# Nanobody substitutions at the surface of CbiX

The target was the cobalamin biosynthesis protein CbiX from Arcobacteraceae.

Target sequence: MNSLILIAHGSRVEDSNNEVVSLIKRLKDKNKDENLCISYAFLELAEPSIEHSIKEQIKKGCKKIILLPYFLAQGKHVKVDIPNEINKYKDLHKNIEFVLLPHLGANDMIIDLILSNAKGKI

Starting nanobody, numbered sequentially along the chain: QVQLQESGGGLVQAGGSLRLSCAASGRTFDILLMGWFRQAPGKEREFVAAVDWVGDITYNADSVKGRFTISRDNAKNTVSLQMNSLKPEDTAVYYCAAGSRNRRVREFSNYWGQGTQVTVSS

Predicted starting complex, target first:
């Protein structure tokens, strides 16, 4: 069983965090892969933490955990903080495969999405 | 506007078990963390357990870990607390709650039920 964890920043603004949770609900509803569990975590300020989310996926029997930083740009969190956090859990859970993906904004499909959002407004 | 209604409290002997239930209704209740707090006479209200509906994640206070299990039923929109190996120290009013994901503020919840009494006799 594989797990996908979307990692968001976390915010003091509750509506911002709730927007991420709503996104995950919609992702789970669209997911057709019975071997893929979808979950999420916040780096700071909000629950669940990365640690807690990883522990819960392992508890479910997931052997591969894929982590996707939900960030548009590569800053310190994407470049340093998240990789350092993930490396800690690799050392603690050597029987689990951890795959840290590039941040969402690094996917070229973001270009098509931006252009699509503008289409019909011109 | 989340509405919460507890049931299942009562009197039980030490070592016994009780199951509390909380029915939730209203918009977006499933995006919030839902769980249980308790308040013993002369003490501050303390966190017991919580569940994240969307993340399928649970939280337990150290004082009840291994004895209490929180679960949810999506079909009935209920959150349950199975309390095993009850001790006189577990005697309290138990409140269902829903609210904030904020890690650093004890204000866990914006919505509270009326409370249900649990009494554990020696």
């Amino acid at each position: 069983m594989n797990s996908l964890i979307l990692i968001a920043h976390g915010s003091r603004v509750e509506d911002s965090n709730n927007e991420v949770v709503s996104l995950i609900k919609r992702l789970k509803d669209k997911n057709k892969d019975e071997n893929l569990c979808i979950s999420y975590a916040f780096l700071e300020l909000a629950e669940p933490s990365i640690e807690h989310s990883i522990k819960e996926q392992i508890k479910k029997g997931c052997k591969k955990i894929i982590l996707l930083p939900y960030f548009l740009a590569q800053g310190k969190h994407v470049k340093v903080d998240i990789p350092n956090e993930i490396n800690k859990y690799k050392d603690l859970h050597k029987n689990i495969e951890f795959v840290l993906l590039p941040h969402l904004g690094a996917n070229d499909m973001i270009i098509d999405l931006i252009l699509s959002n503008a289409k019909g407004k011109i | 506007q989340v509405q919460l209604q507890e049931s299942g409290g009562g009197l039980v002997q030490a070592g016994g078990s009780l199951r509390l239930s909380c029915a939730a209704s209203g918009r977006t209740f499933d995006i919030l963390l839902m769980g249980w707090f308790r308040q013993a006479p002369g003490k501050e209200r303390e966190f017991v357990a919580a569940v994240d509906w969307v993340g399928d994640i649970t939280y337990n206070a150290d004082s009840v870990k291994g004895r209490f299990t929180i679960s949810r039923d999506n079909a009935k929109n209920t959150v349950s607390l199975q309390m095993n190996s009850l001790k006189p120290e577990d005697t309290a009013v138990y409140y269902c709650a829903a609210g904030s994901r904020n890690r650093r503020v004890r204000e866990f919840s914006n919505y509270w039920g009326q409370g249900t009494q649990v009494t554990v006799s020696s």

All complexes here were modelled, and the binding outcomes drawn from them are predictions, not measurements.

## CDR2 and the His52 helix

The first mutant carried T58R in CDR2, where the threonine had hydrogen-bonded through its backbone to target His52. The predicted effect was strongly negative. No reliable pose emerged, perhaps because a long cation was hard to accommodate near target Lys59. The starting nanobody remained the template.

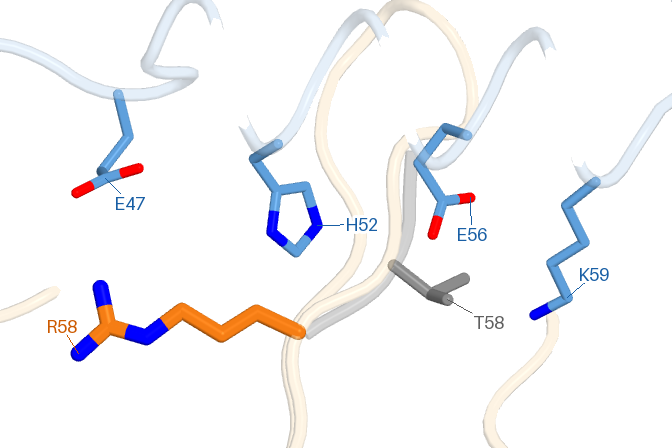
T58R overlaid on the earlier pose near His52, Glu56 and Lys59, with the old side chain gray, the new one orange and target residues blue. Each close-up shows one of several predicted models, with close polar atoms joined by dashes; the discussion ignores those that don't recur across predictions.

G55R replaced a CDR2 glycine that had only grazed target Ser39, Tyr40 and Lys60. The modelled interface deteriorated sharply, and the substitution was dropped. With the pose uncertain, I could only infer that arginine was too large for the gap or was repelled by Lys60.

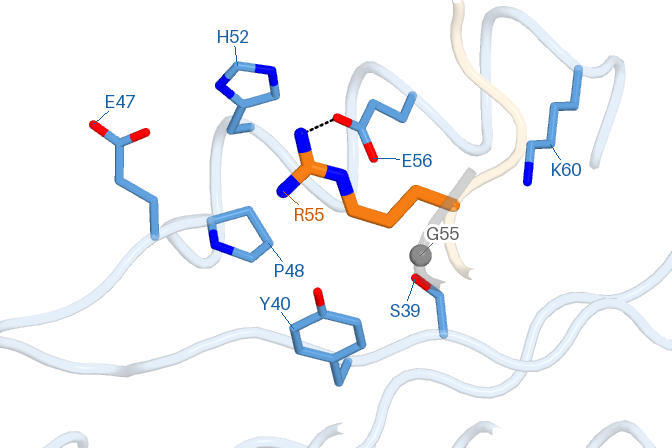
G55R with target Ser39, Tyr40 and Lys60.

## CDR3, CDR1 and the Glu14 helix

In CDR3, N102L changed an asparagine that had made glancing contact with target Glu14 and Leu45. This was predicted to improve binding, and the mutant became the template. The pose shifted, and the leucine settled against target Asn17 and Phe42, with backbone hydrogen bonds to Glu14 and Glu47. In CDR1, Leu32 took over from Ile31 against target Asn18 and Val21, while Asp30 lost its salt bridge to target Lys25. Binder Ile57 also reached target Tyr40. A nonpolar side chain beside the Phe42 ring probably anchored the new arrangement.

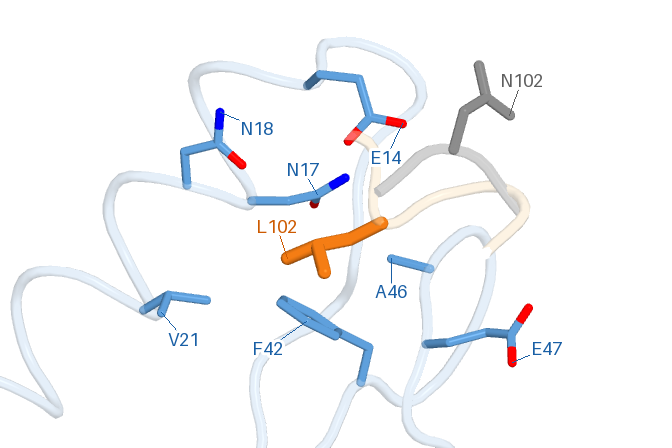
N102L near target Glu14, Asn17, Phe42 and Glu47, with the old binder overlaid on the new pose.

F29S altered a CDR1 residue with no persistent target contact. The modelled interface was essentially unchanged, so the template stood. The serine backbone hydrogen-bonded to target Lys25, possibly offsetting lost contacts with target Asn18 and Tyr40.

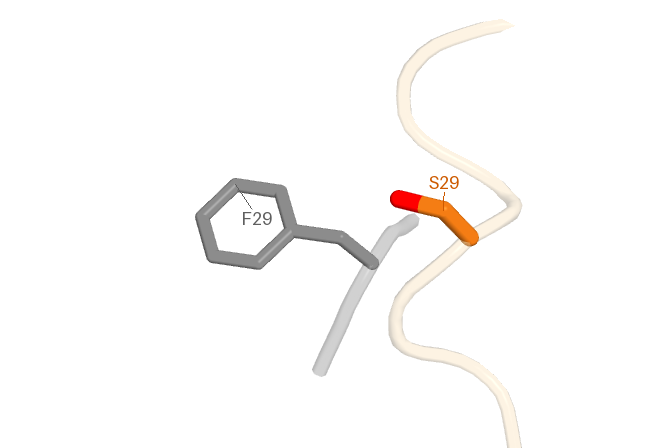
F29S, with no target residue close enough to draw.

V105W enlarged a CDR3 valine that had leaned on target Glu47 and made a backbone hydrogen bond to it. The predicted effect was negative, and the valine stayed. Tryptophan still touched Glu47 but lacked the hydrogen bond. Binder Leu32 moved from target Asn18 and Val21 to Lys25, and Ile57 left target Tyr40, suggesting that the large ring nudged the nanobody out of register.

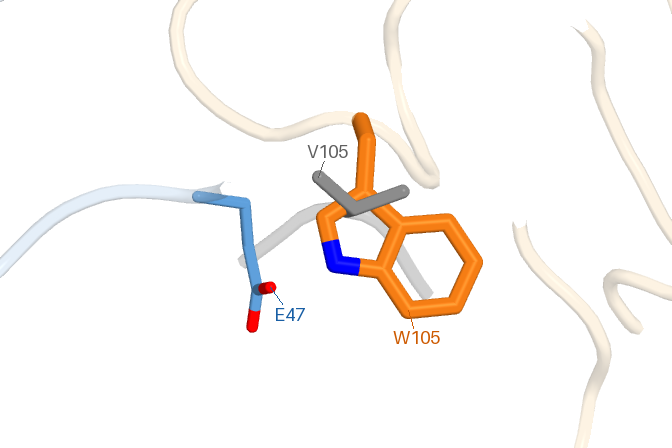
V105W beside target Glu47.

## From the Tyr40 strand to the Glu47 loop

The next mutant combined D52F, D56W, I57F and R103K. Binder Asp52 had hydrogen-bonded to target Tyr40, and Asp56 had formed salt bridges with target Lys28 and Lys60. Ile57 had rested on target Tyr40, Pro48, His52 and Glu56, and Arg103 on target Arg12 and Glu14. The set was predicted to impair binding severely and was discarded. It gave no dependable pose. Losing both carboxylates while adding three rings was a plausible cause, though no single substitution could be blamed.

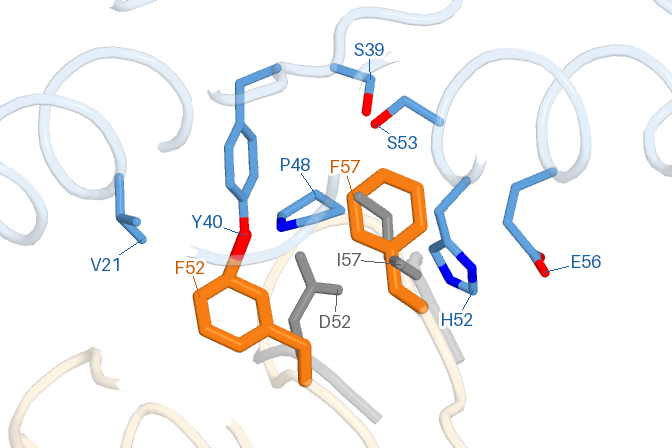
I57F and D52F among target Val21, Tyr40, Pro48, His52 and Glu56.

V105Y returned to the valine that lay against target Glu47 and hydrogen-bonded to it. The modelled interface deteriorated, leaving the template in place. Like tryptophan, tyrosine kept the contact but lost the backbone bond, and binder Ile57 again parted from target Tyr40. Compactness seemed to matter here.

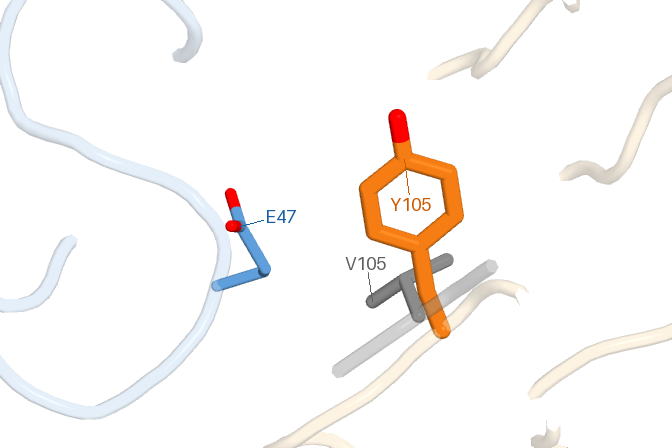
V105Y beside target Glu47.

Y59N, R101N, R104P and V105T came together. Binder Tyr59 had contacted target His52, and Arg101 target Glu14. At target Glu47, Arg104 had made a marginal contact and Val105 a closer one, including its backbone bond. The predicted effect was heavily negative, and none was kept. The complex could not be modelled with confidence. Removing two positive charges beside the glutamates may have contributed, as may proline's constraint on the loop.

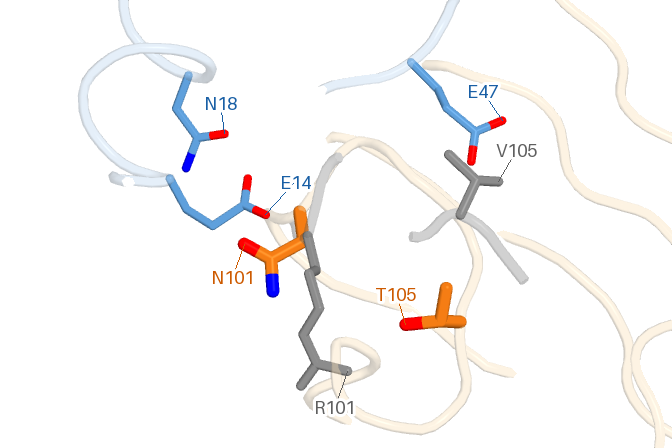
R101N and V105T overlaid on the earlier pose near target Glu14, Asn18 and Glu47.

R101Y changed only the arginine lying against target Glu14. It was predicted to impair binding and was set aside. Tyrosine still reached Glu14, but binder Leu102 lost target Asn17, and Ile57 lost target Tyr40. Although the arginine had formed no salt bridge, its charge probably suited this acidic patch.

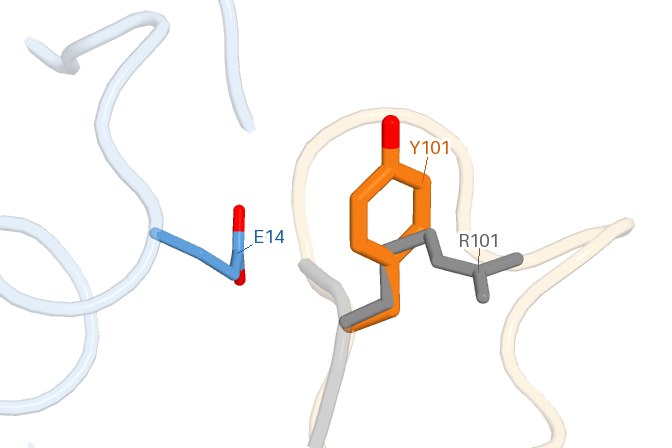
R101Y beside target Glu14.

T58Y replaced a threonine that, in this template, made backbone hydrogen bonds to target His52 and Glu56 and a side-chain bond to Glu56. The modelled interface deteriorated badly, so threonine was retained. No convincing pose was found. Like arginine, tyrosine may have been too long to let the backbone lie against the helix.

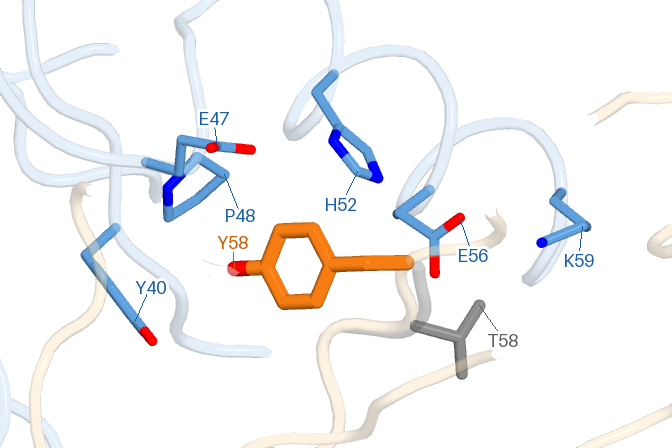
T58Y overlaid on the earlier pose near target His52, Glu56 and Lys59.

I57V trimmed one methyl group from the isoleucine nestled among target Tyr40, Pro48, His52 and Glu56. The predicted effect was strongly negative, and the template was unchanged. The mutant had no trustworthy pose. Packing in this particular template may have depended on that methyl, but the contacts did not explain so large a loss.

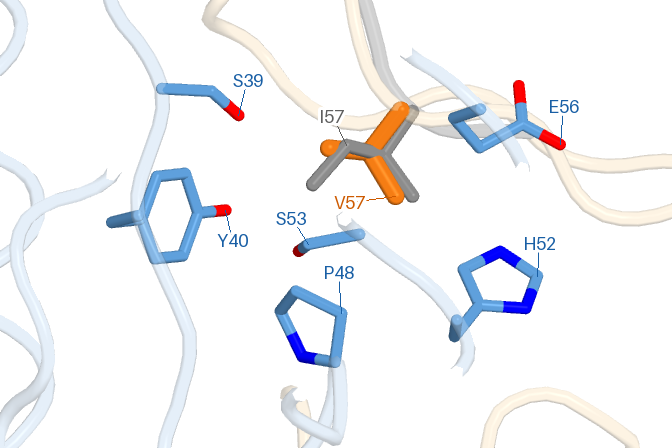
I57V among target Tyr40, Pro48, His52 and Glu56.

Another mutant joined L32Y, D52Y, Y59D and R103K. Binder Leu32 had covered target Asn18 and Val21, Asp52 had bonded to target Tyr40, Tyr59 had met target His52, and Arg103 had lain along target Arg12 and Glu14. Together they were predicted to impair binding greatly, and all were dropped. Placement was again uncertain. This set shared R103K and an aromatic residue at binder position 52 with an earlier one, but neither change was tested alone.

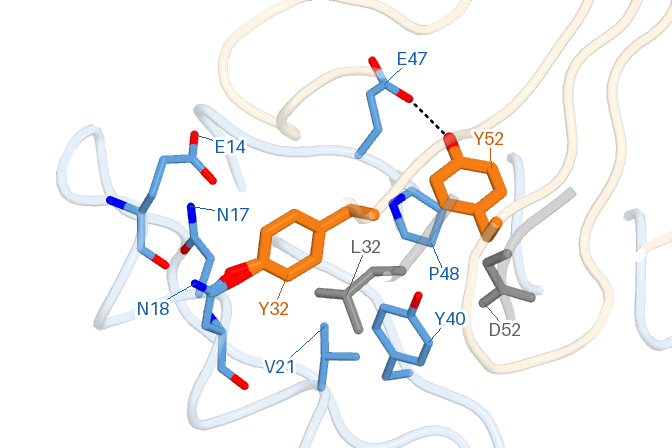
L32Y and D52Y near target Asn18, Val21 and Tyr40.

R101L revisited the arginine next to target Glu14. The modelled interface deteriorated drastically, and arginine stayed. No stable placement was predicted. Leucine, like tyrosine, removed the charge, and it also had no polar tip, which might explain why it fared worse still.

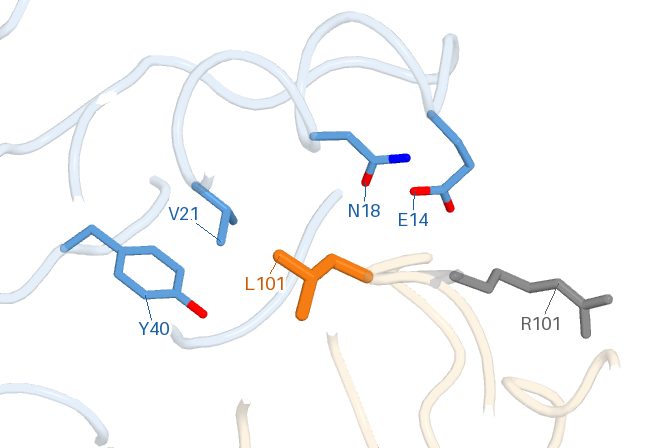
R101L overlaid on the earlier pose near target Glu14, Asn18 and Val21.

G55A added a methyl group to the glycine that skimmed target Ser39, Tyr40 and Lys60. The predicted effect was positive, and this mutant became the template. Alanine fitted against Ser39 and Tyr40 and made a backbone hydrogen bond to Lys60. Binder Tyr59 gained target Pro48, although Asp56 lost its salt bridge to Lys60. The gap apparently had room for a methyl but not for arginine.

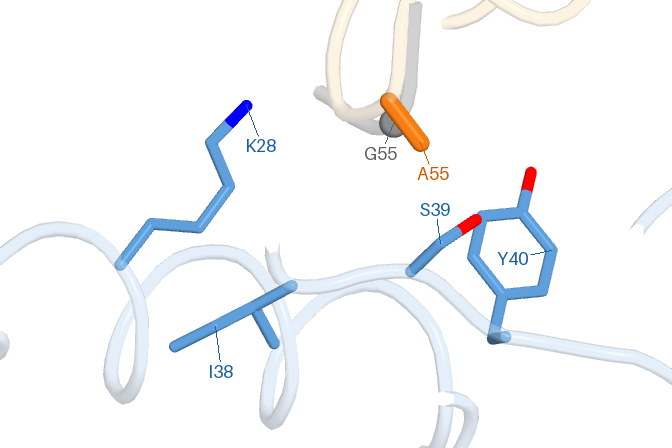
G55A beside target Ile38, Ser39 and Tyr40.

## The Val21 patch and the CDR loops

V54W, Y59V, S100Y and L102Y were introduced as a group. Binder Val54 had sat against target Val21, Ile24 and Lys25, with a backbone bond to Lys28, and Tyr59 against target Pro48 and His52. Ser100 had brushed target Glu14 and Asn18, and Leu102 had occupied the site by target Asn17 and Phe42. The group was predicted to impair binding severely and was not adopted. It yielded no credible pose, possibly because three new rings crowded the same helix.

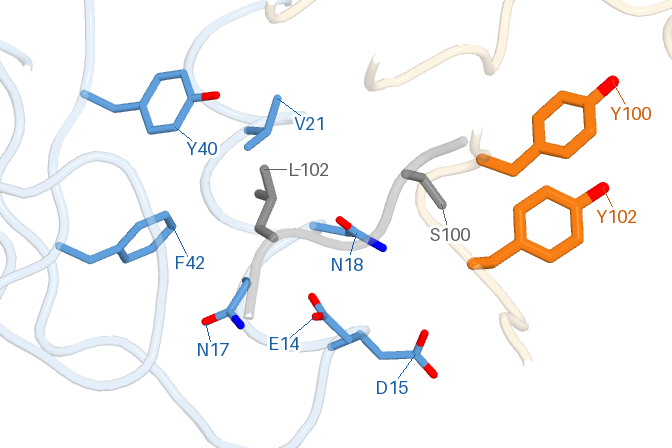
L102Y and S100Y overlaid on the earlier pose near target Glu14, Asn17, Asn18 and Phe42.

The next mutant carried F29S, L32P, I57V and T58L. Binder Phe29 had grazed target Lys25, and Leu32 had touched target Val21. Ile57 had contacted target Tyr40, Pro48, His52 and Glu56, while Thr58 had hydrogen-bonded to target His52, Glu56 and Lys59. The modelled interface improved, and all four entered the template.

Ser29 and Pro32 preserved their predecessors' contacts, Val57 kept Pro48 and Glu56, and Leu58 kept the backbone bonds to His52 and Glu56. Nearby, binder Trp53 gained target Lys25 and Val54 gained target Tyr40, while Ala55 traded target Ser39 and Lys60 for Pro48. This repacking of CDR2 may have compensated for I57V, so damaging on its own, but no one substitution could be credited.

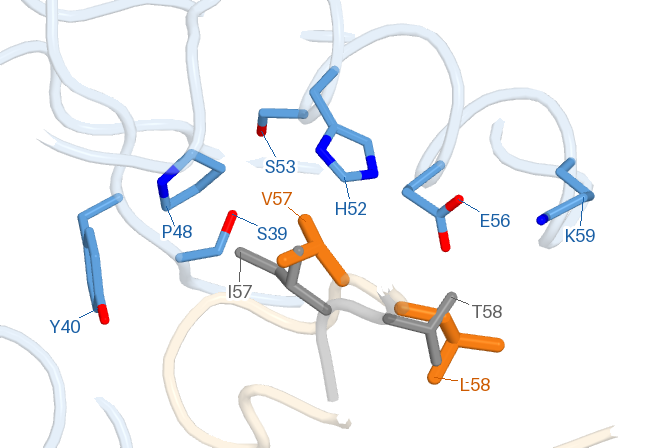
I57V and T58L near target Pro48, His52, Glu56 and Lys59.

L102K put a charge in place of the leucine that lay against target Asn17 and Phe42 and made backbone bonds to Glu14 and Glu47. The predicted effect was sharply negative, so leucine remained. Lysine kept only a faint contact with Glu14. Binder Arg101 found hydrogen bonds to target Tyr40 and Glu47, but Ser100 and Arg103 lost theirs to target Asn18 and Arg12. Despite the neighbouring glutamates, this site seemed to need a nonpolar side chain.

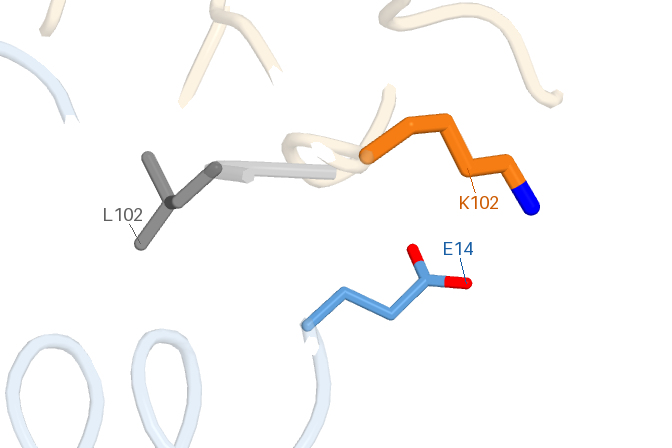
L102K near target Glu14, with the old binder overlaid on the new pose.

S109A changed a CDR3 serine with no lasting target contact. It was predicted to leave binding about the same and was not carried forward. Alanine made no steady contact either, consistent with a position outside the interface.

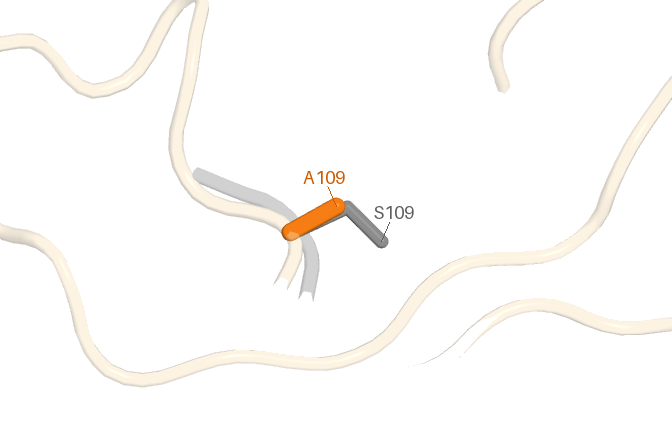
S109A, with no target residue close enough to draw.

## What CbiX wants from a binder

The best design carried F29S, L32P, G55A, I57V, T58L and N102L. Its interface was confidently modelled, and it was predicted to bind far better than the starting nanobody.

Final sequence: QVQLQESGGGLVQAGGSLRLSCAASGRTSDIPLMGWFRQAPGKEREFVAAVDWVADVLYNADSVKGRFTISRDNAKNTVSLQMNSLKPEDTAVYYCAAGSRLRRVREFSNYWGQGTQVTVSS

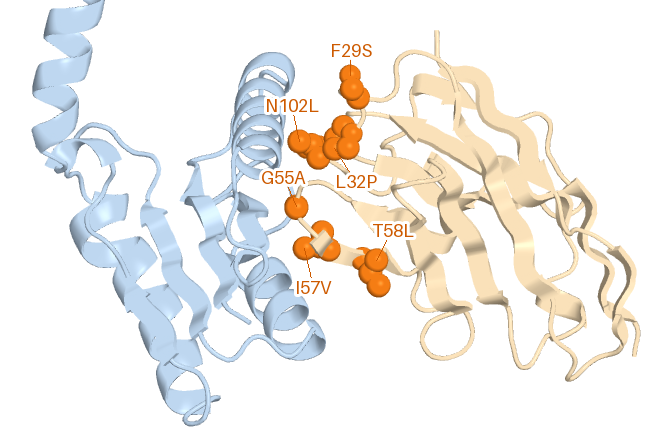
The final complex, with the target pale blue, the binder pale orange and side chains that differ from the start as orange spheres.

In CDR3, the predictions favored leucine at 102 against target Asn17 and Phe42, arginine at 101 near target Glu14, and a compact valine at 105 that preserved the backbone bond to target Glu47.

In CDR2, they favored alanine at 55 against target Tyr40, with modest aliphatic residues at 54, 57 and 58. Val57 and Leu58 were supported only in combination with the CDR1 substitutions, of which Pro32 touched target Val21. Binder Asp52 bonded to target Tyr40 and Asp56 paired with target Lys28 and Lys60, though neither aspartate was tested alone.

The predictions argued against arginine at binder position 55 or 58, lysine at 102, tyrosine or leucine at 101, and aromatic rings at 58 or 105. Overall, they favored a close fit of small and medium nonpolar side chains, held by backbone hydrogen bonds, over added bulk.